# Tuning an antibody against a DUF4351 protein

The surface this antibody covers is made of two helical stretches and the loop between them. One stretch offers leucines, glutamines and an aspartate, the loop is rich in proline, and the other stretch carries basic side chains. The target is a DUF4351 domain-containing protein from a Deltaproteobacteria bacterium, possibly just one domain of it.

Target sequence: MSLNLKDWQPESEFLRALDARQEAAIEARGYERAFERAFERGFKLGLVQGVQLVVLQMLDQRFGPLPAKVAKRIDRATFAELNIWSARLLDAKTLAEVFQSASRAKSSAK

Starting antibody Fv, heavy and light variable domains: VH: QVQLVQSGAEVKKPGASVKVSCKASGYTLTNFSTHWVRQAPGQGLEYMGWINPNSGKTNYAQKFQGRVTMTRDTSISTVYMEVRRLRSDDTAVYYCATYLPNKYVWGQGTLVTVSS VL: DIVMTQSPSSLSASVGDRVTITCRASQNNDDLAHWYQHEPGKAPKLLIYADDDLAGGVTSRFSGSGSGTDFTLTISTLQPEDFATYYCLQHFGNGETFGGGTKVDIK

Backbone model:
């Protein structure tokens, strides 16, 4: 007893096509999310690297060649730290004044 | 690609002067100081000083005060180092260098030979 | 002027040896040191950035440390390409100062 191959096969192909489209849509959403996270990570890294470059240029222009400790600190700095230091560069009289610690700053304000 | 290219080897007589050039590419010369270092045969690395190519400000190691002059021509992205009143113990390979963020770049070196 | 005293001035070692080189600053500048490898005919090569950071492309066989005025470079397992002269470098107010160098020769 043979089944109606035409009716069964067209429906089976239709269901396989729907599954393939659903899998492709899932993959596309996964790829899009991965791309967006990679782009966001790359953008944030680029901002930090750009500010690092500008801060190093300003320090070199104002104070000349930098001690290794300062250069290392800039290399490892967060975006927030770089913003604080870049703001201080305009008024700092010495290299040390750019990098004042929070605890030292509190003590001075007393 | 960041690169420092120096002028070619020179042979000089005692009492003459030598001027070594260092051309920067791949970065803006005026953004960072350029350093000069030399090595005489059989000797260690010897720091000579630096120039700020933007302002023209220089700082020379004590040994070289009065005999060394560093200058620049920013229009061709080039710094110069001149040693006057050459002596036989000025025979050395002379290097320029710059310390960029996350990258340290040296020129290929320029051999200066001082002999009669 | 400030002096970086490097020791030993030379040493003989075999491939596979652990090599330790020291550098002492004449005064405490509250700073870190760089380490360079130099082969005749080539430009100096930065190995260790600011005491203990490996420069780009440098193998982990190299390591460094520092405390106060004392700085150390270590080569954990000496390789044929490591026979060179090594220099410490530190910034001092007027510029930079190299140590006298340590030549590492094959035994």

All structures and binding outcomes here were computed, not measured. Numbering runs sequentially along each chain instead of following an antibody scheme. Binder residues are marked heavy or light, and each variant was compared with its parent, the best design up to that point.

## 1. Heavy N102A + light D52Y + light H91F

Heavy N102 grazed target D75, and light D52 formed a salt bridge with target K72. Light H91 lay along the target's P65–P67 loop and hydrogen-bonded to the P65 backbone.

For this binder, the combination was predicted to hinder binding severely, and no reliable complex emerged. Tyrosine lacks aspartate's charge and phenylalanine cannot donate histidine's hydrogen bond, so either loss may have mattered.

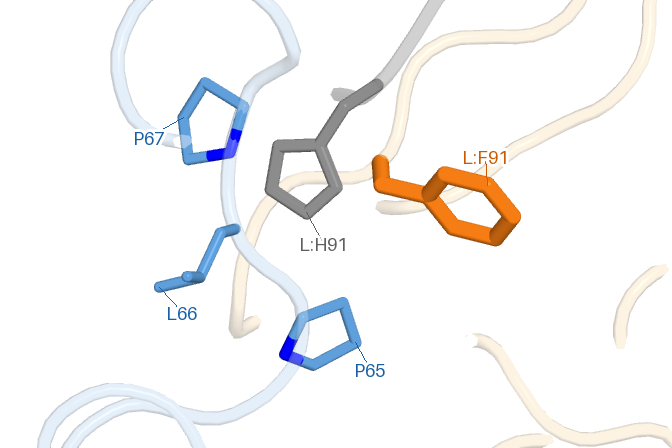
Light H91F beside target P65, L66 and P67, with the old side chain gray, the new one orange and target residues blue. Here and below, any dashes link polar atoms that lie close in one sampled model; a bond that most other predictions lack is treated as absent in the text.

## 2. Light D30S + light H34S + light D53G

Light D30 paired with target K69, light H34 rested on target A68, and light D53 paired with target K72 and R76.

These mutations yielded a binder expected to grip less firmly than the parent. Its placement was uncertain, but removing two acids that faced a basic helix plausibly weakened the attraction.

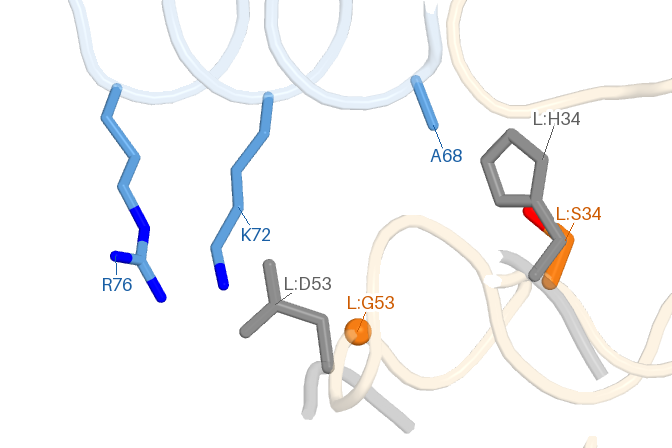
Light D53G and light H34S near target A68, K72 and R76.

## 3. Heavy N102R + light L32R

Heavy N102 sat at the fringe of target D75, while light L32 leaned on target K69.

Against the target, this variant was modelled as on par with the parent, which was retained. Heavy R102 made a salt bridge with target D75 and hydrogen bonds to its backbone and to target Q52. Light R32 touched target K72, bringing like charges together. A gain and a penalty may have cancelled.

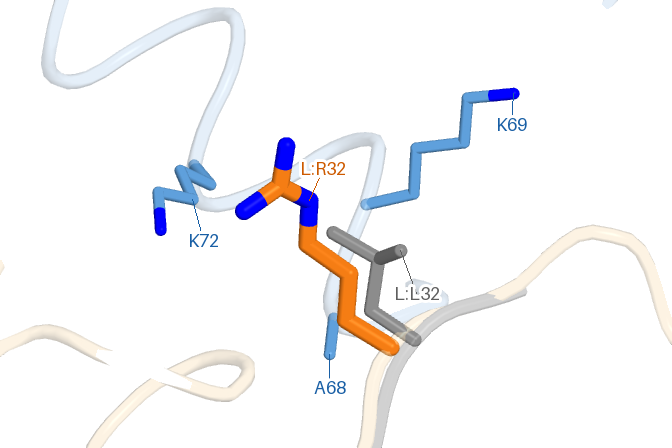
Light L32R with target A68, K69 and K72.

## 4. Light D30S + light L32V

Both original residues met target K69, the aspartate through charge and the leucine through nonpolar contact.

Given these mutations, predicted binding dropped sharply, leaving no dependable model of the complex. Losing the acid while shortening the leucine may have loosened both holds on the same lysine.

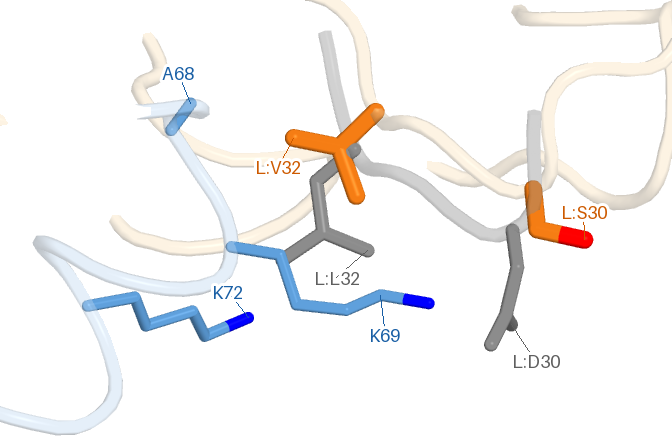
Light L32V and light D30S near target A68, K69 and K72.

## 5. Heavy Y99L + heavy P101R + light D31E

Heavy Y99 had no consistent target contact, and heavy P101 touched target L53 and L56. Light D31 lay against target P67 and A68, hydrogen-bonding to the backbone of A68 and K69.

This variant was predicted to bind better and became the parent. Heavy R101 formed a salt bridge with target D75, light E31 preserved the aspartate's interactions, and heavy L99 stayed out of contact. Nearby contacts shifted, with heavy S33 gaining one to target P65 and light H91 losing one. The new charge pair is an appealing explanation, although no mutation was tested alone.

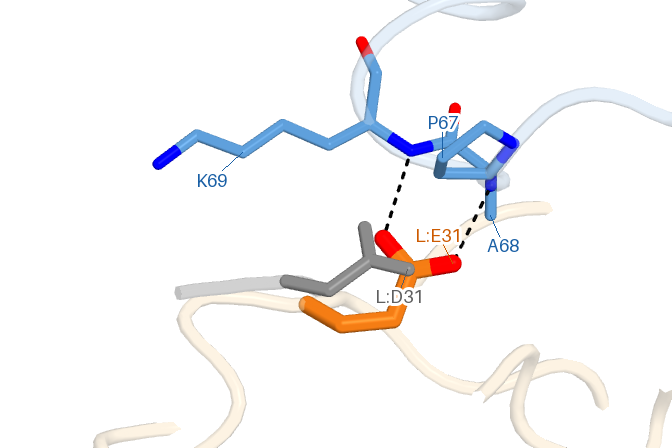
Light D31E beside target P67, A68 and K69.

## 6. Heavy S33A + heavy H35N

Heavy S33 hydrogen-bonded to target D60 through both backbone and side chain. It also touched target P65, as did heavy H35.

The pair was predicted to hinder binding greatly, and the binder could not be placed with confidence. Alanine has no hydroxyl to offer the aspartate, and asparagine lacks a ring to rest against the proline. Either could be responsible.

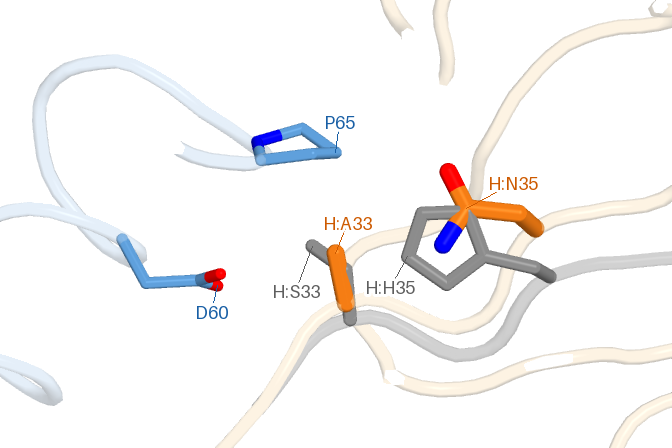
Heavy S33A and heavy H35N near target D60 and P65.

## 7. Heavy W50M + light Y49A

Heavy W50 covered target G64 and P65. Light Y49, a framework residue, brushed target A68, A71, K72 and D75.

The resulting binder had a far weaker computed grip and no settled position. Glycine and proline expose a surface well suited to a flat ring, which flexible methionine may cover poorly. Removing the tyrosine could also have contributed.

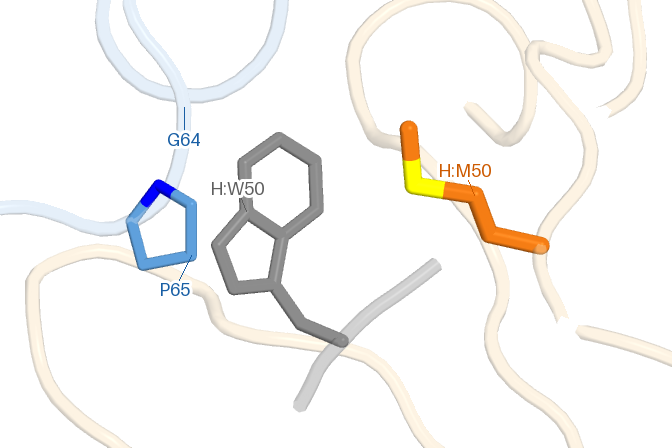
Heavy W50M, overlaid on the parent's pose, with target G64 and P65.

## 8. Heavy N102D + light E31D

Heavy N102 now had no persistent contact. Light E31 touched target P67 and A68 and bonded to the backbone of A68 and K69.

This variant performed far worse than the parent in the predictions, with no trustworthy binding geometry. Light D31 had made those same contacts in the starting design, so suspicion falls partly on heavy D102, a new acid possibly near target D75. The two effects were not separated.

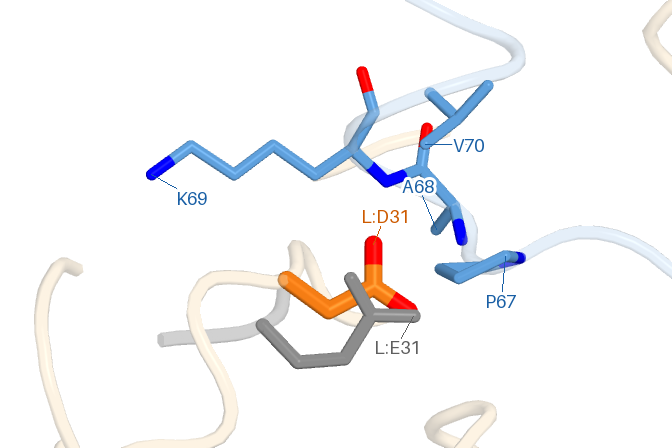
Light E31D, overlaid on the parent's pose, with target P67, A68, K69 and V70.

## 9. Light L32S

In the parent, light L32 nestled against target A68, K69 and K72.

With serine there, expected binding fell. Light S32 reached only target K69, and neighboring light E31 lost its hydrogen bond to the target A68 backbone. New hydrogen bonds from heavy R101 and N102 did not compensate. Lysines have long nonpolar stems, and serine was probably too small to cover them.

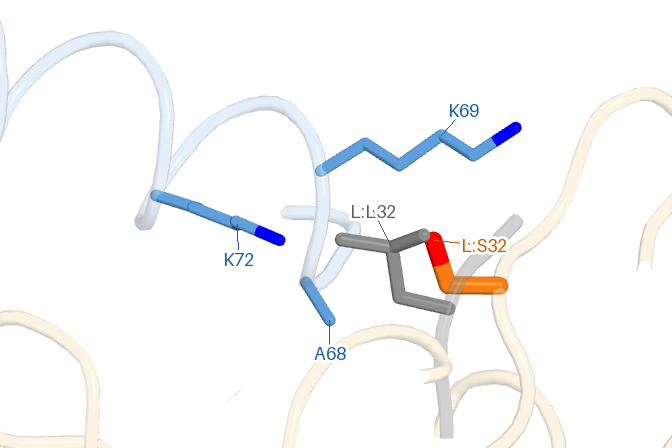
Light L32S with target A68, K69 and K72.

## 10. Heavy N52Q

Heavy N52 formed a hydrogen bond with target Q61.

The glutamine variant was predicted to bind better and was carried forward. Heavy Q52 hydrogen-bonded to target D60 and lay against both D60 and Q61, although heavy N54 lost its bond to target Q61. An extra methylene apparently let the same amide group reach a charged partner while covering more surface.

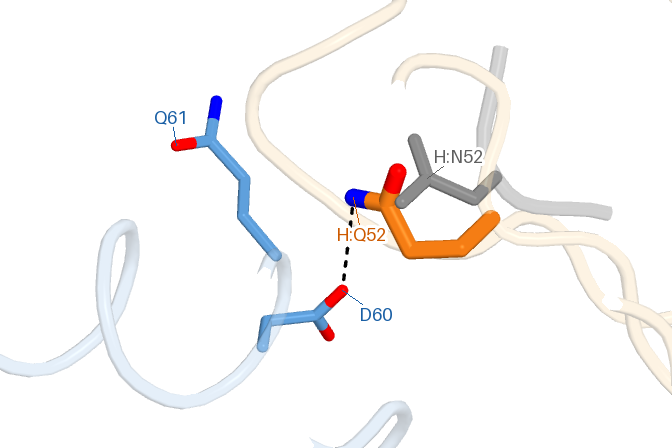
Heavy N52Q beside target D60 and Q61.

## 11. Heavy S33D

Heavy S33 still hydrogen-bonded to target D60 and touched target P65.

This single mutation was computed to hinder binding severely, and no credible complex was found. It likely replaced a small hydrogen-bond donor with a larger, negative group facing another aspartate.

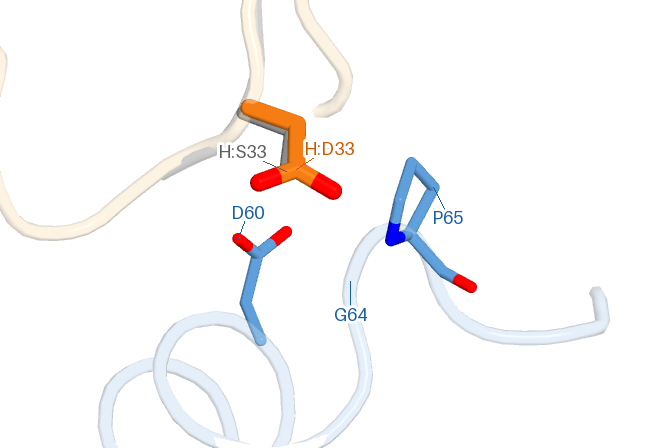
Heavy S33D, overlaid on the parent's pose, with target D60, G64 and P65.

## 12. Heavy N54K + heavy R101N + light A50L

Heavy N54 only skimmed target Q61. In this parent, heavy R101 hydrogen-bonded to target Q52 and the Q49 backbone. Light A50 touched target K72 and bonded to it through its own backbone.

The mutations yielded a binder predicted to grip much less firmly. Heavy K54 rested on target Q61, but heavy N101 merely grazed target L53. Light L50 added contacts with target A68 and A71, while light E31 lost its contact with A68 and its bond to the K69 backbone. Losing arginine's reach, or crowding the helix with leucine, may explain the decline.

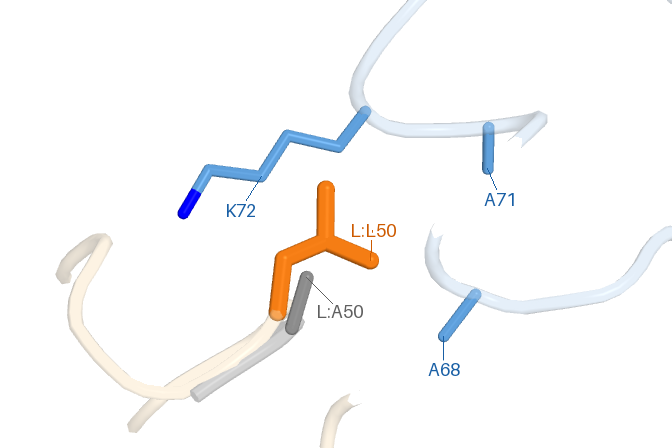
Light A50L with target A68, A71 and K72.

## 13. Heavy H35Y + heavy R101T + light D53L

Heavy H35 touched target P65, heavy R101 bonded to target Q49 and Q52, and light D53 paired with target K72 and R76.

This variant's modelled performance was far below the parent's, and its orientation was unresolved. It gave up two charged side chains and put a larger ring beside the proline, leaving several plausible causes.

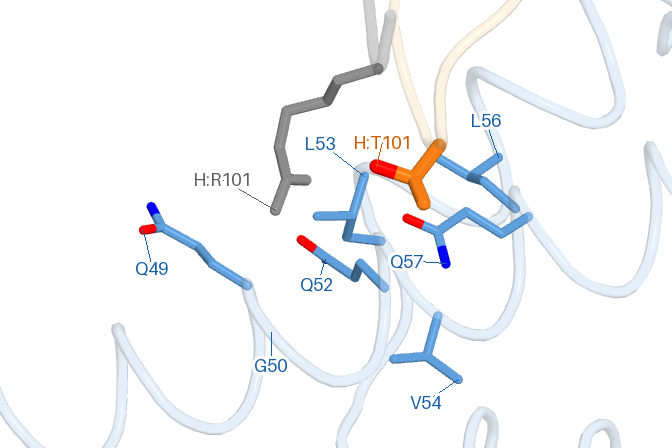
Heavy R101T, overlaid on the parent's pose, with target residues including Q49, Q52, L53 and L56.

## 14. Heavy H35D

The ring of heavy H35 lay against target P65.

Given aspartate instead, predicted binding dropped steeply, with no convincing placement. A short, charged group is probably a poor partner for proline. Variants containing asparagine or tyrosine here had also fared badly, suggesting a need for histidine's size and shape, though both carried other mutations.

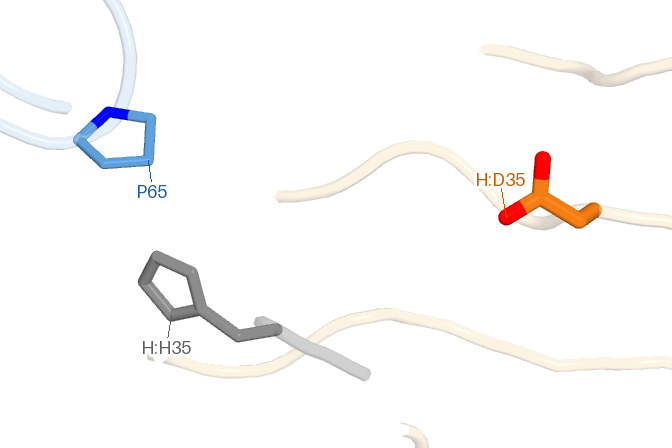
Heavy H35D, overlaid on the parent's pose, with target P65.

## 15. Heavy N54K + heavy Y104H

Heavy N54 made only glancing contact with target Q61, and heavy Y104 had no lasting target contact.

This variant was expected to bind better and became the parent. Heavy K54 lay against target Q61, heavy H104 made no steady contact, and heavy N31 lost its hydrogen bond to target Q57. Lysine's longer chain may have helped, but the contacts do not fully explain the gain. Its presence in variant 12 shows that it did not guarantee one.

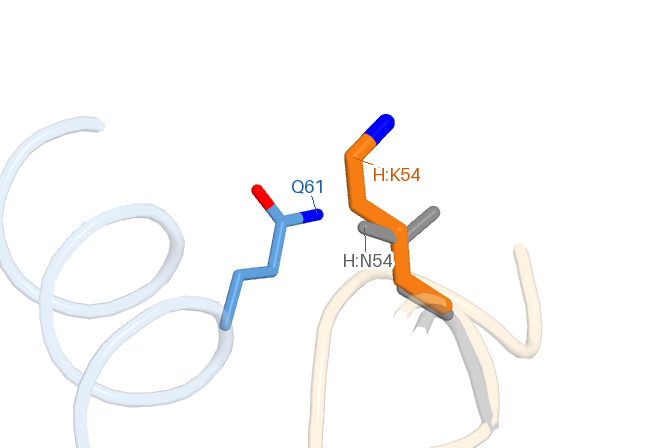
Heavy N54K beside target Q61.

## 16. Heavy S33N + light L32Y + light D52E

Heavy S33 engaged target D60 and P65, light L32 touched target A68 and K69, and light D52 paired with target K72.

Together, the mutations were predicted to hinder binding greatly, and the complex could not be modelled reliably. Each enlarged a side chain already in contact, so crowding is a reasonable but unproven cause.

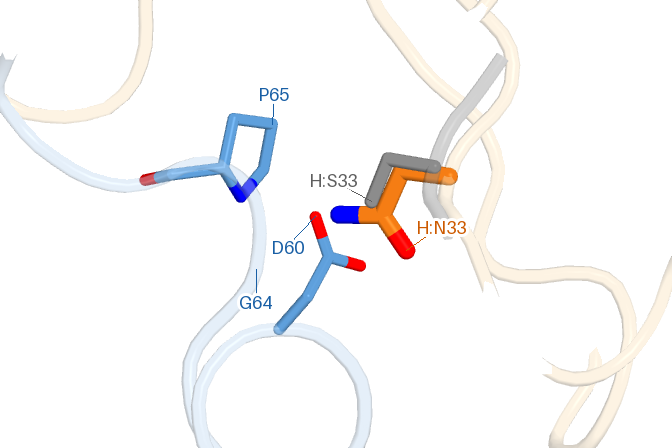
Heavy S33N, overlaid on the parent's pose, with target D60, G64 and P65.

## The final design

Variant 15 was the best overall, with a confidently modelled interface and far better predicted binding than the start. It carried heavy N52Q + N54K + Y99L + P101R + Y104H and light D31E.

Final sequence: VH: QVQLVQSGAEVKKPGASVKVSCKASGYTLTNFSTHWVRQAPGQGLEYMGWIQPKSGKTNYAQKFQGRVTMTRDTSISTVYMEVRRLRSDDTAVYYCATLLRNKHVWGQGTLVTVSS VL: DIVMTQSPSSLSASVGDRVTITCRASQNNDELAHWYQHEPGKAPKLLIYADDDLAGGVTSRFSGSGSGTDFTLTISTLQPEDFATYYCLQHFGNGETFGGGTKVDIK

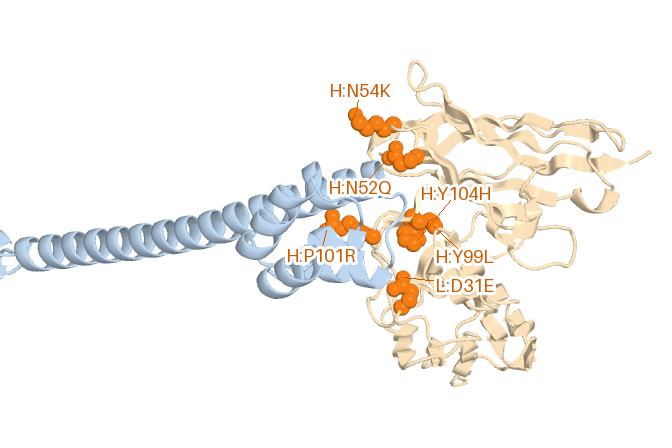
The final complex, with the target pale blue, the binder pale orange and side chains that differ from the start as orange spheres.

## What this target wants

Around target D60 and Q61, the predictions favor a small hydrogen-bond donor, serine, at heavy 33 and the longer amide of glutamine at heavy 52. Heavy F32 covers the adjoining helix, including target L53 and L56. Along the target's G64–P67 loop, they favor keeping the rings of heavy W50, heavy H35 and light H91.

The basic helix appears to suit acids: light D30 for target K69, light D52 and D53 for target K72, and light E31 for the backbone at target A68 and K69. Light 32 seems to need enough nonpolar bulk to cover that helix, as leucine provides. At heavy 101, the models favor a long arginine, which in the final design touched target L56 and paired with target D75. Much of this evidence came from combined mutations.

The clearest things to avoid, each predicted to weaken binding on its own, are aspartate at heavy 33, aspartate at heavy 35 and serine at light 32. More tentatively, the predictions argue against stripping acids from the light chain or shortening heavy 101.